# Nanobody edits against a bacterial isochorismatase hydrolase

The target is a bacterial isochorismatase hydrolase: MTDLKTLRSLSGLPPEPASLSGSGLVMIDLQNTYREGVMRLEGVEPAIREAQALLERARNAGIPVFHVRHDAGPGSPYDLTAAIGQISDEVAPREGEPVITKAYPSSFVGTDLQAQLEAAGVKDVILAGFMTHMCVNSTARSAFNLGFRPTVVASATATRALPGPDGATVPAAAVQAASLAALGDLFAVVAPDAAAIRG

The starting nanobody, numbered sequentially along its chain: QVQLQESGGGLVEAGGSLRLSCLGSGLISSFLTVGWFRQAPGKEREFVASIFTEVPDTNYADSVKGRFTISRDNAKNTVYLQMSSLKPEDTAVYYCAGSSFSGPQVWGQGTQVTVSS

Predicted complex (target, then binder):
């Protein structure tokens, strides 16, 4: 009944989430953009609280933390000069934690994120942020293809309802579940929450 | 990549009106937002107004609220800035720009608006 095989399982890839020690934490697009207005996500508030808790644990463990933010320019919902485009206060970067600005869904495209992870000796990357189906998805897939080992913390991600190909609404819960299941087939270990990350 | 072309600038007396147009070489609906910006001589480029391409939501700088209206006509592939109650302070080169998830903002070449006192 519940013995579905993933490509990870068939390929002998480890099923366990990354431990905090030895990992880098990559915080993806945790911006006010997703908390209000046109881009507001379902479940965004609990997801930010989970990301905040994970960030605090990462800081206490002394592991590298990388903050990625999306910039779509002034007047957009991702306007880094306006309040709407800022990284949320709950997860604000500290001195010594790089802030990487991107203009594409993948955090690796047009950025120095790969070089920074490599310079920090990071192979295991823990991912949190927004949106599950978009920038988290694209970043996790890029990380895997570049030789990193991603873990996505599901409870620290959020998404929204989308139109399906027949025009019917795909609810946010379905987009969330399907996106994470697809990532877990090969590209990443999907941890249900921050408690599943040891250390 | 969609290119943007502004038109409709010119000389107008204070209190007058102009309508600027921003025409796309391809579908402007491929952008998330299209916005208007302006740059007066010796000053930094500043945000004026923006509109989402697929929902009615708009945003305005405080200095133009109540006087300027941004709108779009997707069938004509055009975004408009209707400027009324113009002041000499509105004198600038006006630019349109498109924002998306697939690269940097795309900018037009600009159109001059001059408001005489």
């Amino acid at each position: 009944m519940t013995d579905l095989k993933t490509l990870r399982s068939l390929s002998g890839l480890p099923p366990e989430p990354a431990s905090l020690s030895g990992s880098g934490l990559v915080m993806i697009d945790l911006q006010n953009t997703y908390r209000e207005g046109v881009m507001r996500l379902e479940g965004v508030e609990p997801a930010i609280r989970e990301a905040q808790a994970l960030l605090e644990r990462a800081r206490n463990a002394g592991i590298p933390v990388f903050h990625v933010r999306h910039d779509a320019g002034p007047g957009s919902p991702y306007d880094l000069t306006a309040a709407i485009g800022q990284i949320s206060d709950e997860v604000a970067p500290r001195e010594g934690e790089p802030v990487i600005t991107k203009a594409y869904p993948s955090s690796f495209v047009g950025t120095d994120l790969q070089a920074q992870l490599e310079a920090a000796g990071v192979k295991d990357v823990i991912l949190a942020g927004f949106m599950t189906h978009m920038c988290v998805n694209s970043t996790a897939r890029s990380a895997f293809n570049l030789g990193f080992r991603p873990t996505v913390v599901a409870s620290a991600t959020a998404t929204r309802a989308l139109p399906g190909p027949d025009g019917a609404t795909v609810p946010a819960a379905a987009v969330q579940a399907a996106s994470l299941a697809a990532l877990g087939d090969l590209f990443a270990v999907v941890a249900p929450d921050a408690a599943a990350i040891r250390g | 990549q969609v290119q943007l072309q502004e038109s409709g600038g010119g000389l107008v007396e204070a209190g007058g009106s102009l309508r600027l147009s921003c025409l796309g070489s391809g579908l402007i609906s491929s952008f998330l937002t299209v916005g208007w910006f302006r740059q007066a001589p010796g000053k930094e480029r500043e945000f004026v107004a923006s509109i989402f391409t697929e929902v009615p939501d708009t945003n305005y700088a405080d200095s133009v609220k109540g006087r300027f209206t941004i709108s779009r006509d997707n069938a004509k592939n055009t975004v408009y800035l209707q400027m009324s109650s113009l002041k000499p302070e509105d004198t600038a080169v006006y630019y349109c720009a498109g924002s998306s998830f697939s690269g940097p903002q795309v900018w037009g070449q600009g159109t001059q608006v001059t408001v005489s006192s």

All structures and binding effects described here are computed, and none has been tested experimentally.

## 1. S102G/Q105R

Predicted affinity following S102G/Q105R, both in CDR3, is about that of the starting design. Binder position 102 only grazes target Ala103 and Tyr104 with either residue. Arg105 keeps the glutamine's hydrogen bond to the target's Pro74 backbone and adds one to Ala72. Binder Phe47 and Pro104 gain packing while Asp57 loses it, so the changes may offset one another. The starting sequence remains the working design.

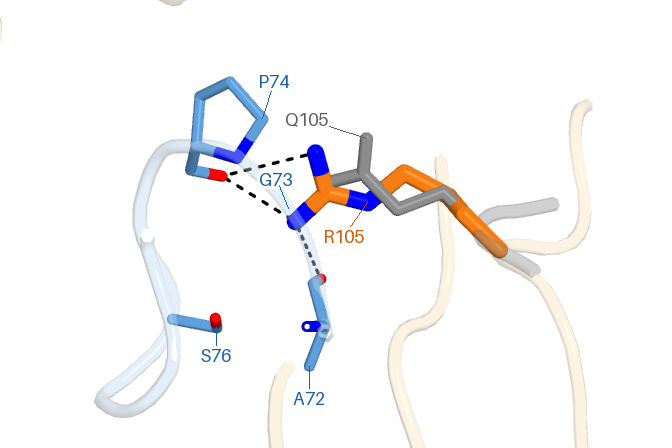
Q105R beside target Ala72, Gly73 and Pro74, with the old side chain gray, the new one orange and target residues blue. In every panel, a dashed line is a polar contact in that particular model; only those that persist from model to model count as bonds in the text.

## 2. Q105L

Q105L strengthens predicted binding by a large margin. Leucine gives up the hydrogen bond to target Pro74 and merely brushes Ala72 and Gly73. Binder Ser99 loses its packing against target Ala72, while framework Phe47 gains packing against target Pro74, as it also does in candidate 1. These contacts do not explain the gain, but they suggest that the hydrogen bond is dispensable. Leu105 enters the working design.

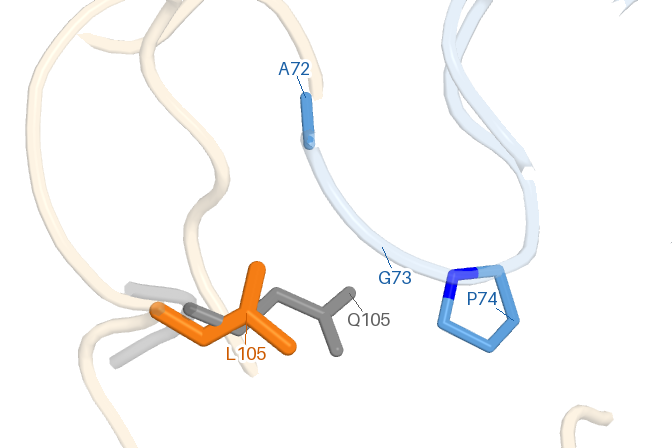
Q105L with target Ala72, Gly73 and Pro74.

## 3. G103Y

The G103Y variant is predicted to bind far more weakly than the working design. Binder Gly103, in CDR3, forms a backbone-to-backbone hydrogen bond with target Ala103, whereas the tyrosine variant cannot be placed reliably on the target. Glycine permits close approach and unusual backbone angles, and a bulky ring probably compromises one or both. Gly103 stays.

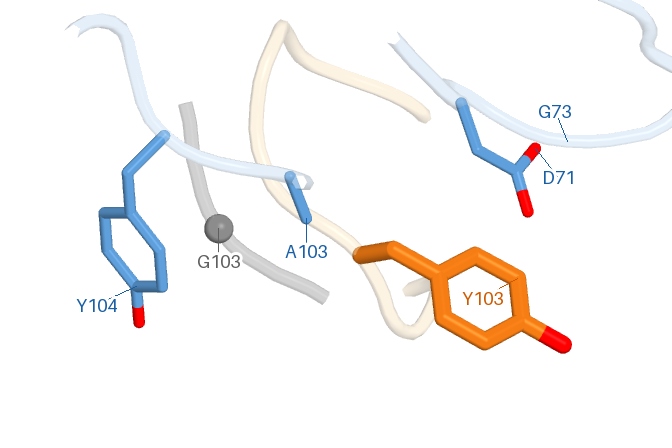
G103Y laid onto the earlier design's pose, near target Asp71, Gly73, Ala103 and Tyr104.

## 4. S99N/S102G

With S99N/S102G, computed affinity falls far below that of the working design. Beforehand, binder Ser99 hydrogen-bonds to the target's Ala72 backbone and binder Ser102 rests against target Pro105. The variant has no dependable binding geometry. Gly102 is tolerated in candidate 1, which casts suspicion on Asn99, although this pair cannot separate the two. Neither edit is kept.

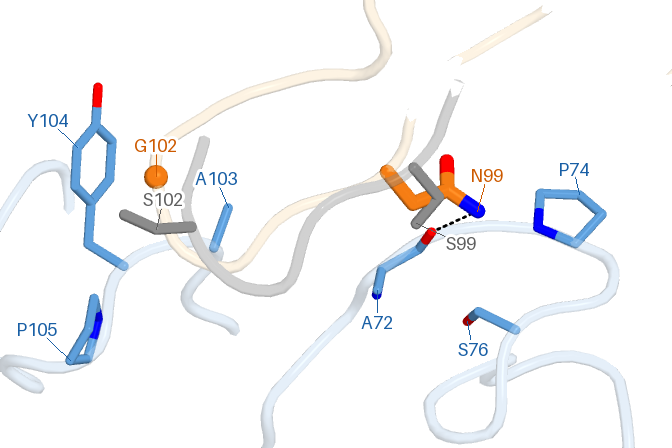
S99N/S102G with target Ala72, Pro74, Ala103, Tyr104 and Pro105.

## 5. S30R/F52Y

The effect of S30R/F52Y is to strengthen predicted binding. Binder position 30, in CDR1, makes no persistent target contact with either side chain. In CDR2, Tyr52 lies against target Val38 and Pro77 just as phenylalanine does, preserving an aromatic face on these nonpolar residues, while binder Val55 loses contact with Val38. The contacts leave the gain unexplained, and neither edit can be credited alone. Both join the working design.

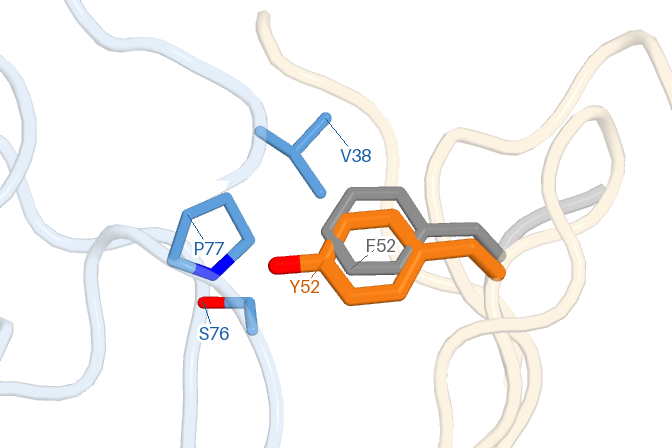
F52Y with target Val38, Ser76 and Pro77.

## 6. Y52I/S102L

Against the working design, the Y52I/S102L variant is a much weaker predicted binder. The edits remove the ring that covers target Val38 and Pro77 and enlarge a serine lying at the edge of target Ala103, Tyr104 and Pro105. The modeled complex becomes uncertain. Lost aromatic packing or crowding in CDR3 could be responsible, and both edits are dropped.

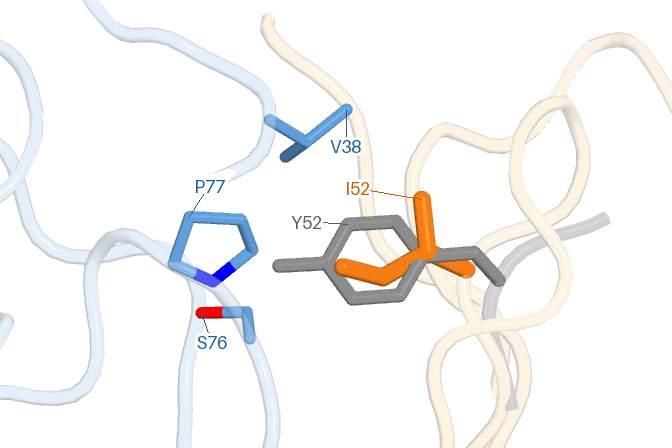
Y52I with target Val38, Ser76 and Pro77.

## 7. S102T/G103D

Expected affinity decreases sharply following S102T/G103D. Binder Thr102 now packs against target Tyr104, where serine makes only light contact. However, binder Asp103 lacks glycine's backbone bond to target Ala103, and binder Phe47 loses its contact with target Pro74. The lost backbone pairing is a plausible cause, though the edits are not separated. The working design is unchanged.

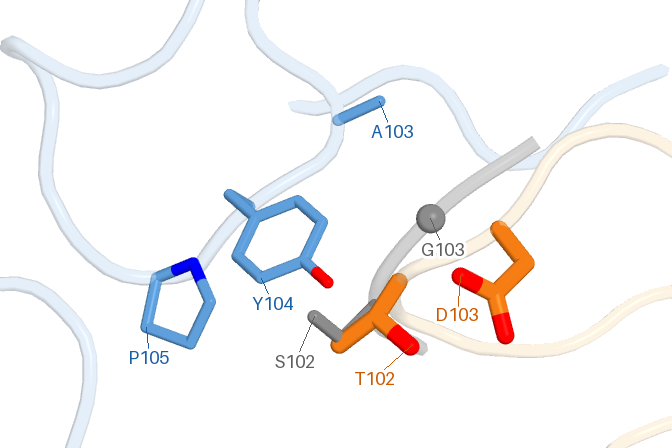
S102T/G103D with target Ala103, Tyr104 and Pro105.

## 8. T33I

T33I greatly weakens predicted binding. Binder Thr33, in CDR1, skims target Gly75, Ser76 and Pro77, while isoleucine presses against Ser76. Closer contact is therefore no benefit here, possibly because a larger, wholly nonpolar side chain fits poorly beside this polar loop residue. Thr33 is retained.

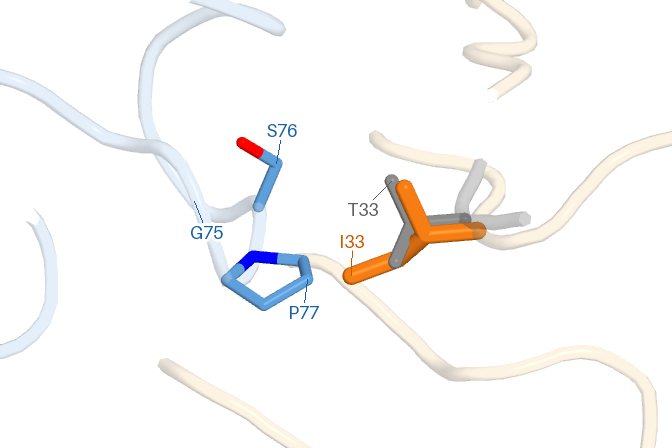
T33I with target Gly75, Ser76 and Pro77.

## 9. L32M/S100R

The L32M/S100R variant is predicted to bind more tightly than the working design. In CDR1, Leu32 contacts target Pro77, and the longer, more flexible methionine also reaches Tyr78. CDR3 position 100 only brushes target Ala72 with either residue, and binder Asp57 loses contact with target Val38. Methionine's broader nonpolar packing may account for the gain, but a contribution from Arg100 cannot be excluded. Both edits are carried forward.

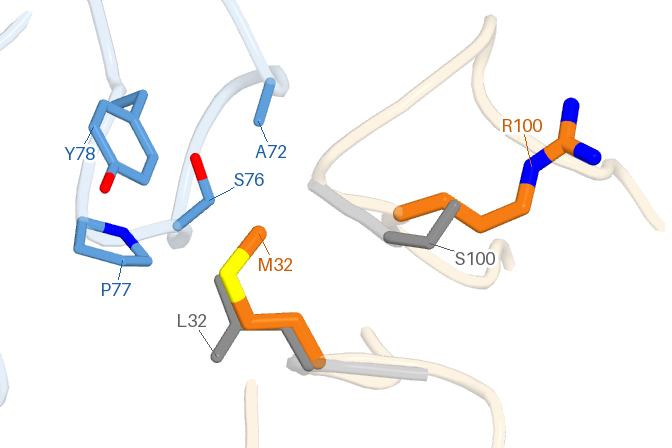
L32M/S100R with target Ala72, Ser76, Pro77 and Tyr78.

## 10. S102R

Relative to the working design, modeled affinity drops steeply with S102R. Binder Ser102 sits against target Pro105, whereas arginine packs against Tyr104 instead. This single edit suggests that a long, charged side chain suits the site less well than a compact one next to the proline. Ser102 stays.

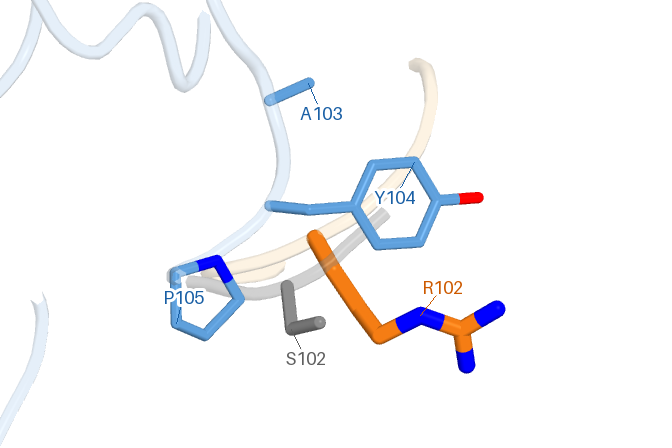
S102R with target Ala103, Tyr104 and Pro105.

## 11. S50D/S102T

S50D/S102T weakens computed binding severely. Binder Ser50, in CDR2, fits against target Gly75 and hydrogen-bonds to its backbone, while binder Ser102 contacts target Pro105. No reliable complex emerges for the variant. Aspartate may bring an unfavorable charge close to the target backbone, but Thr102 also appears in candidate 7 and may share responsibility. Neither edit is adopted.

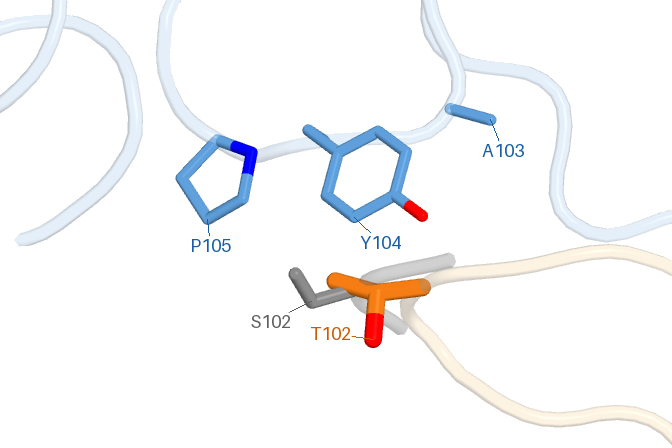
S102T with target Ala103, Tyr104 and Pro105.

## 12. F101L/G103D

Compared with the working design, the F101L/G103D variant is expected to bind far less tightly. Binder Phe101, in CDR3, hydrogen-bonds through its backbone to target His70, a strand residue, and nestles among His70, Tyr78, Pro105, Met134 and Cys135. The variant's placement is unresolved. Leucine may underfill this largely nonpolar site, but the simultaneous replacement of Gly103 could be sufficient by itself. Both edits are discarded.

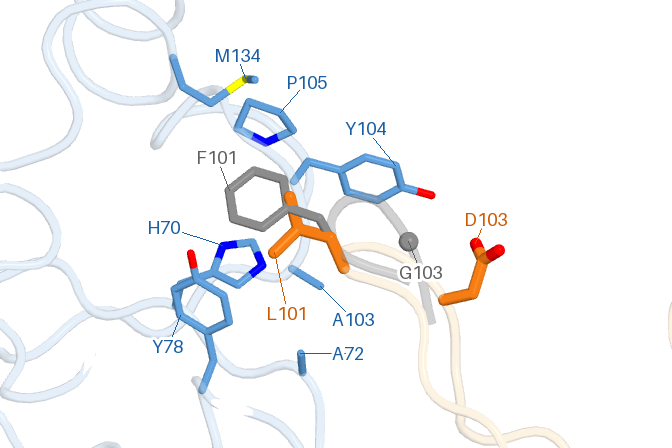
F101L/G103D with target His70, Tyr78, Ala103, Pro105 and Met134.

## 13. S99N

Predicted affinity following S99N decreases by a large margin. Like serine, binder Asn99 hydrogen-bonds to the target's Ala72 backbone, and it adds contact with target Ser76. Meanwhile, binder Ser102 loses its packing against target Pro105. The larger side chain may shift CDR3 out of its preferred position, which would also fit candidate 4. Ser99 remains.

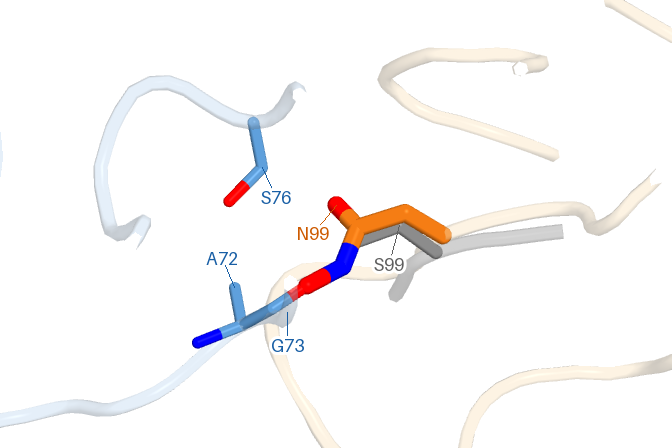
S99N with target Ala72, Gly73 and Ser76.

## 14. F101D/S102R

F101D/S102R greatly reduces the expected strength of binding. It replaces the ring held among target His70, Tyr78, Pro105, Met134 and Cys135 with a carboxylate and removes the serine beside Pro105. The variant has no trustworthy modeled orientation. Burying a charge here is probably costly, but Arg102 is already strongly unfavorable alone, so the effect of Asp101 is unknown. The working design stands.

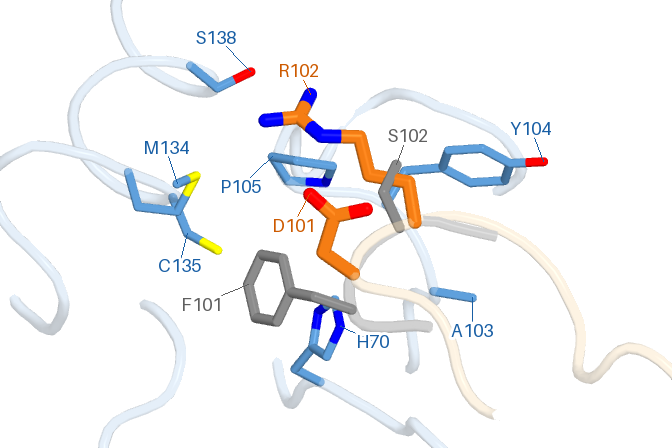
F101D/S102R laid onto the earlier design's pose, with target His70, Tyr104, Pro105, Met134 and Cys135.

## 15. S50G/G103S

The S50G/G103S variant binds far more weakly than the working design in the predictions. Gly50 lacks the hydroxyl available for bonding to target Gly75, and Ser103 adds a side chain where the binder backbone pairs with target Ala103. The variant cannot be positioned with confidence. Either edit could disturb a close backbone contact, and neither is kept.

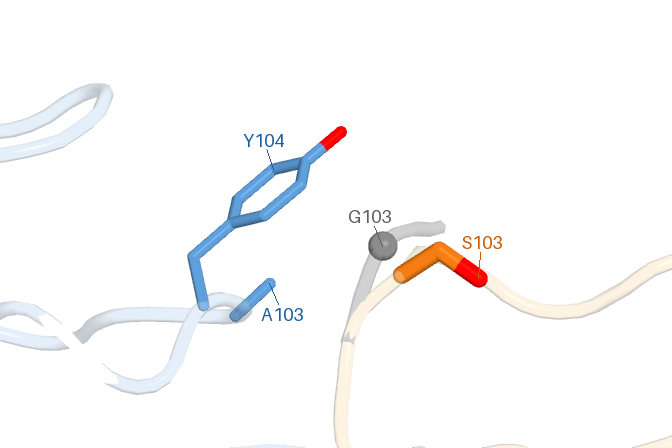
G103S with target Ala103 and Tyr104.

## 16. Y52T/G103R

Following Y52T/G103R, computed affinity lies far below that of the working design. Threonine offers less surface than tyrosine to target Val38 and Pro77, and arginine replaces the glycine bonded to target Ala103. The binding arrangement is again uncertain. The loss fits earlier results at both positions but cannot be assigned to either, and neither edit is retained.

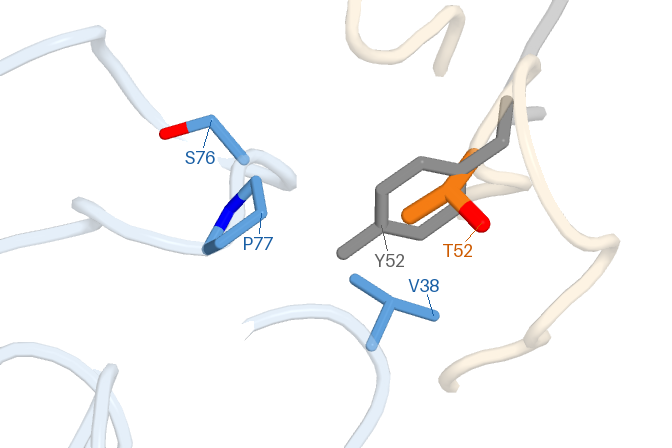
Y52T with target Val38, Ser76 and Pro77.

## Final design and target preferences

The best design overall is candidate 9, which carries S30R/L32M/F52Y/S100R/Q105L. It has a confidently modeled interface and is predicted to bind far more strongly than the starting nanobody.

Its sequence is: QVQLQESGGGLVEAGGSLRLSCLGSGLISRFMTVGWFRQAPGKEREFVASIYTEVPDTNYADSVKGRFTISRDNAKNTVYLQMSSLKPEDTAVYYCAGSRFSGPLVWGQGTQVTVSS

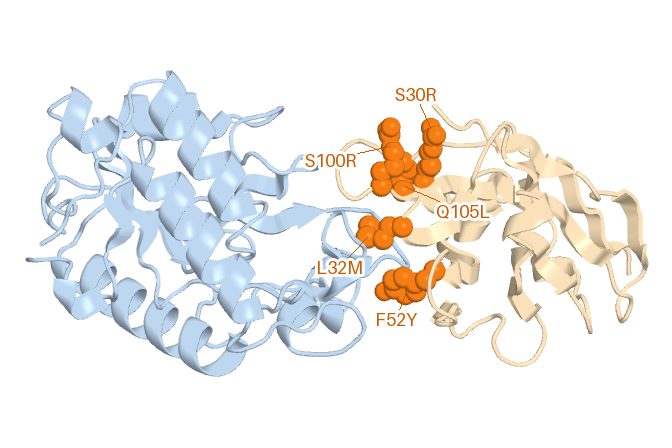
The final complex, with the target pale blue, the binder pale orange and side chains that differ from the start shown as orange spheres.

The predictions favor a binder that covers the target's Ala72–Tyr78 loop with nonpolar side chains and bonds to its backbone through small polar ones. Binder Phe37 and Phe47 meet target Pro74, Tyr52 spans target Val38 and Pro77, and Met32 reaches target Pro77 and Tyr78. Binder Ser50 and Asn59 bond to the target's Gly75 backbone, and Ser99 to that of Ala72. Leucine is favored over glutamine at binder position 105, despite making little contact.

In CDR3, the predictions favor aromatic Phe101 in the site between target His70, Tyr78, Pro105, Met134 and Cys135, followed by compact Ser102 and by Gly103 for backbone pairing with target Ala103. The case for Ser50, Phe101 and a ring at position 52 rests on contacts and paired edits, so it is less certain.

The clearest thing to avoid is added bulk at binder positions 33, 99, 102 and 103. A single enlargement at each causes a large predicted loss, even where it creates a new contact.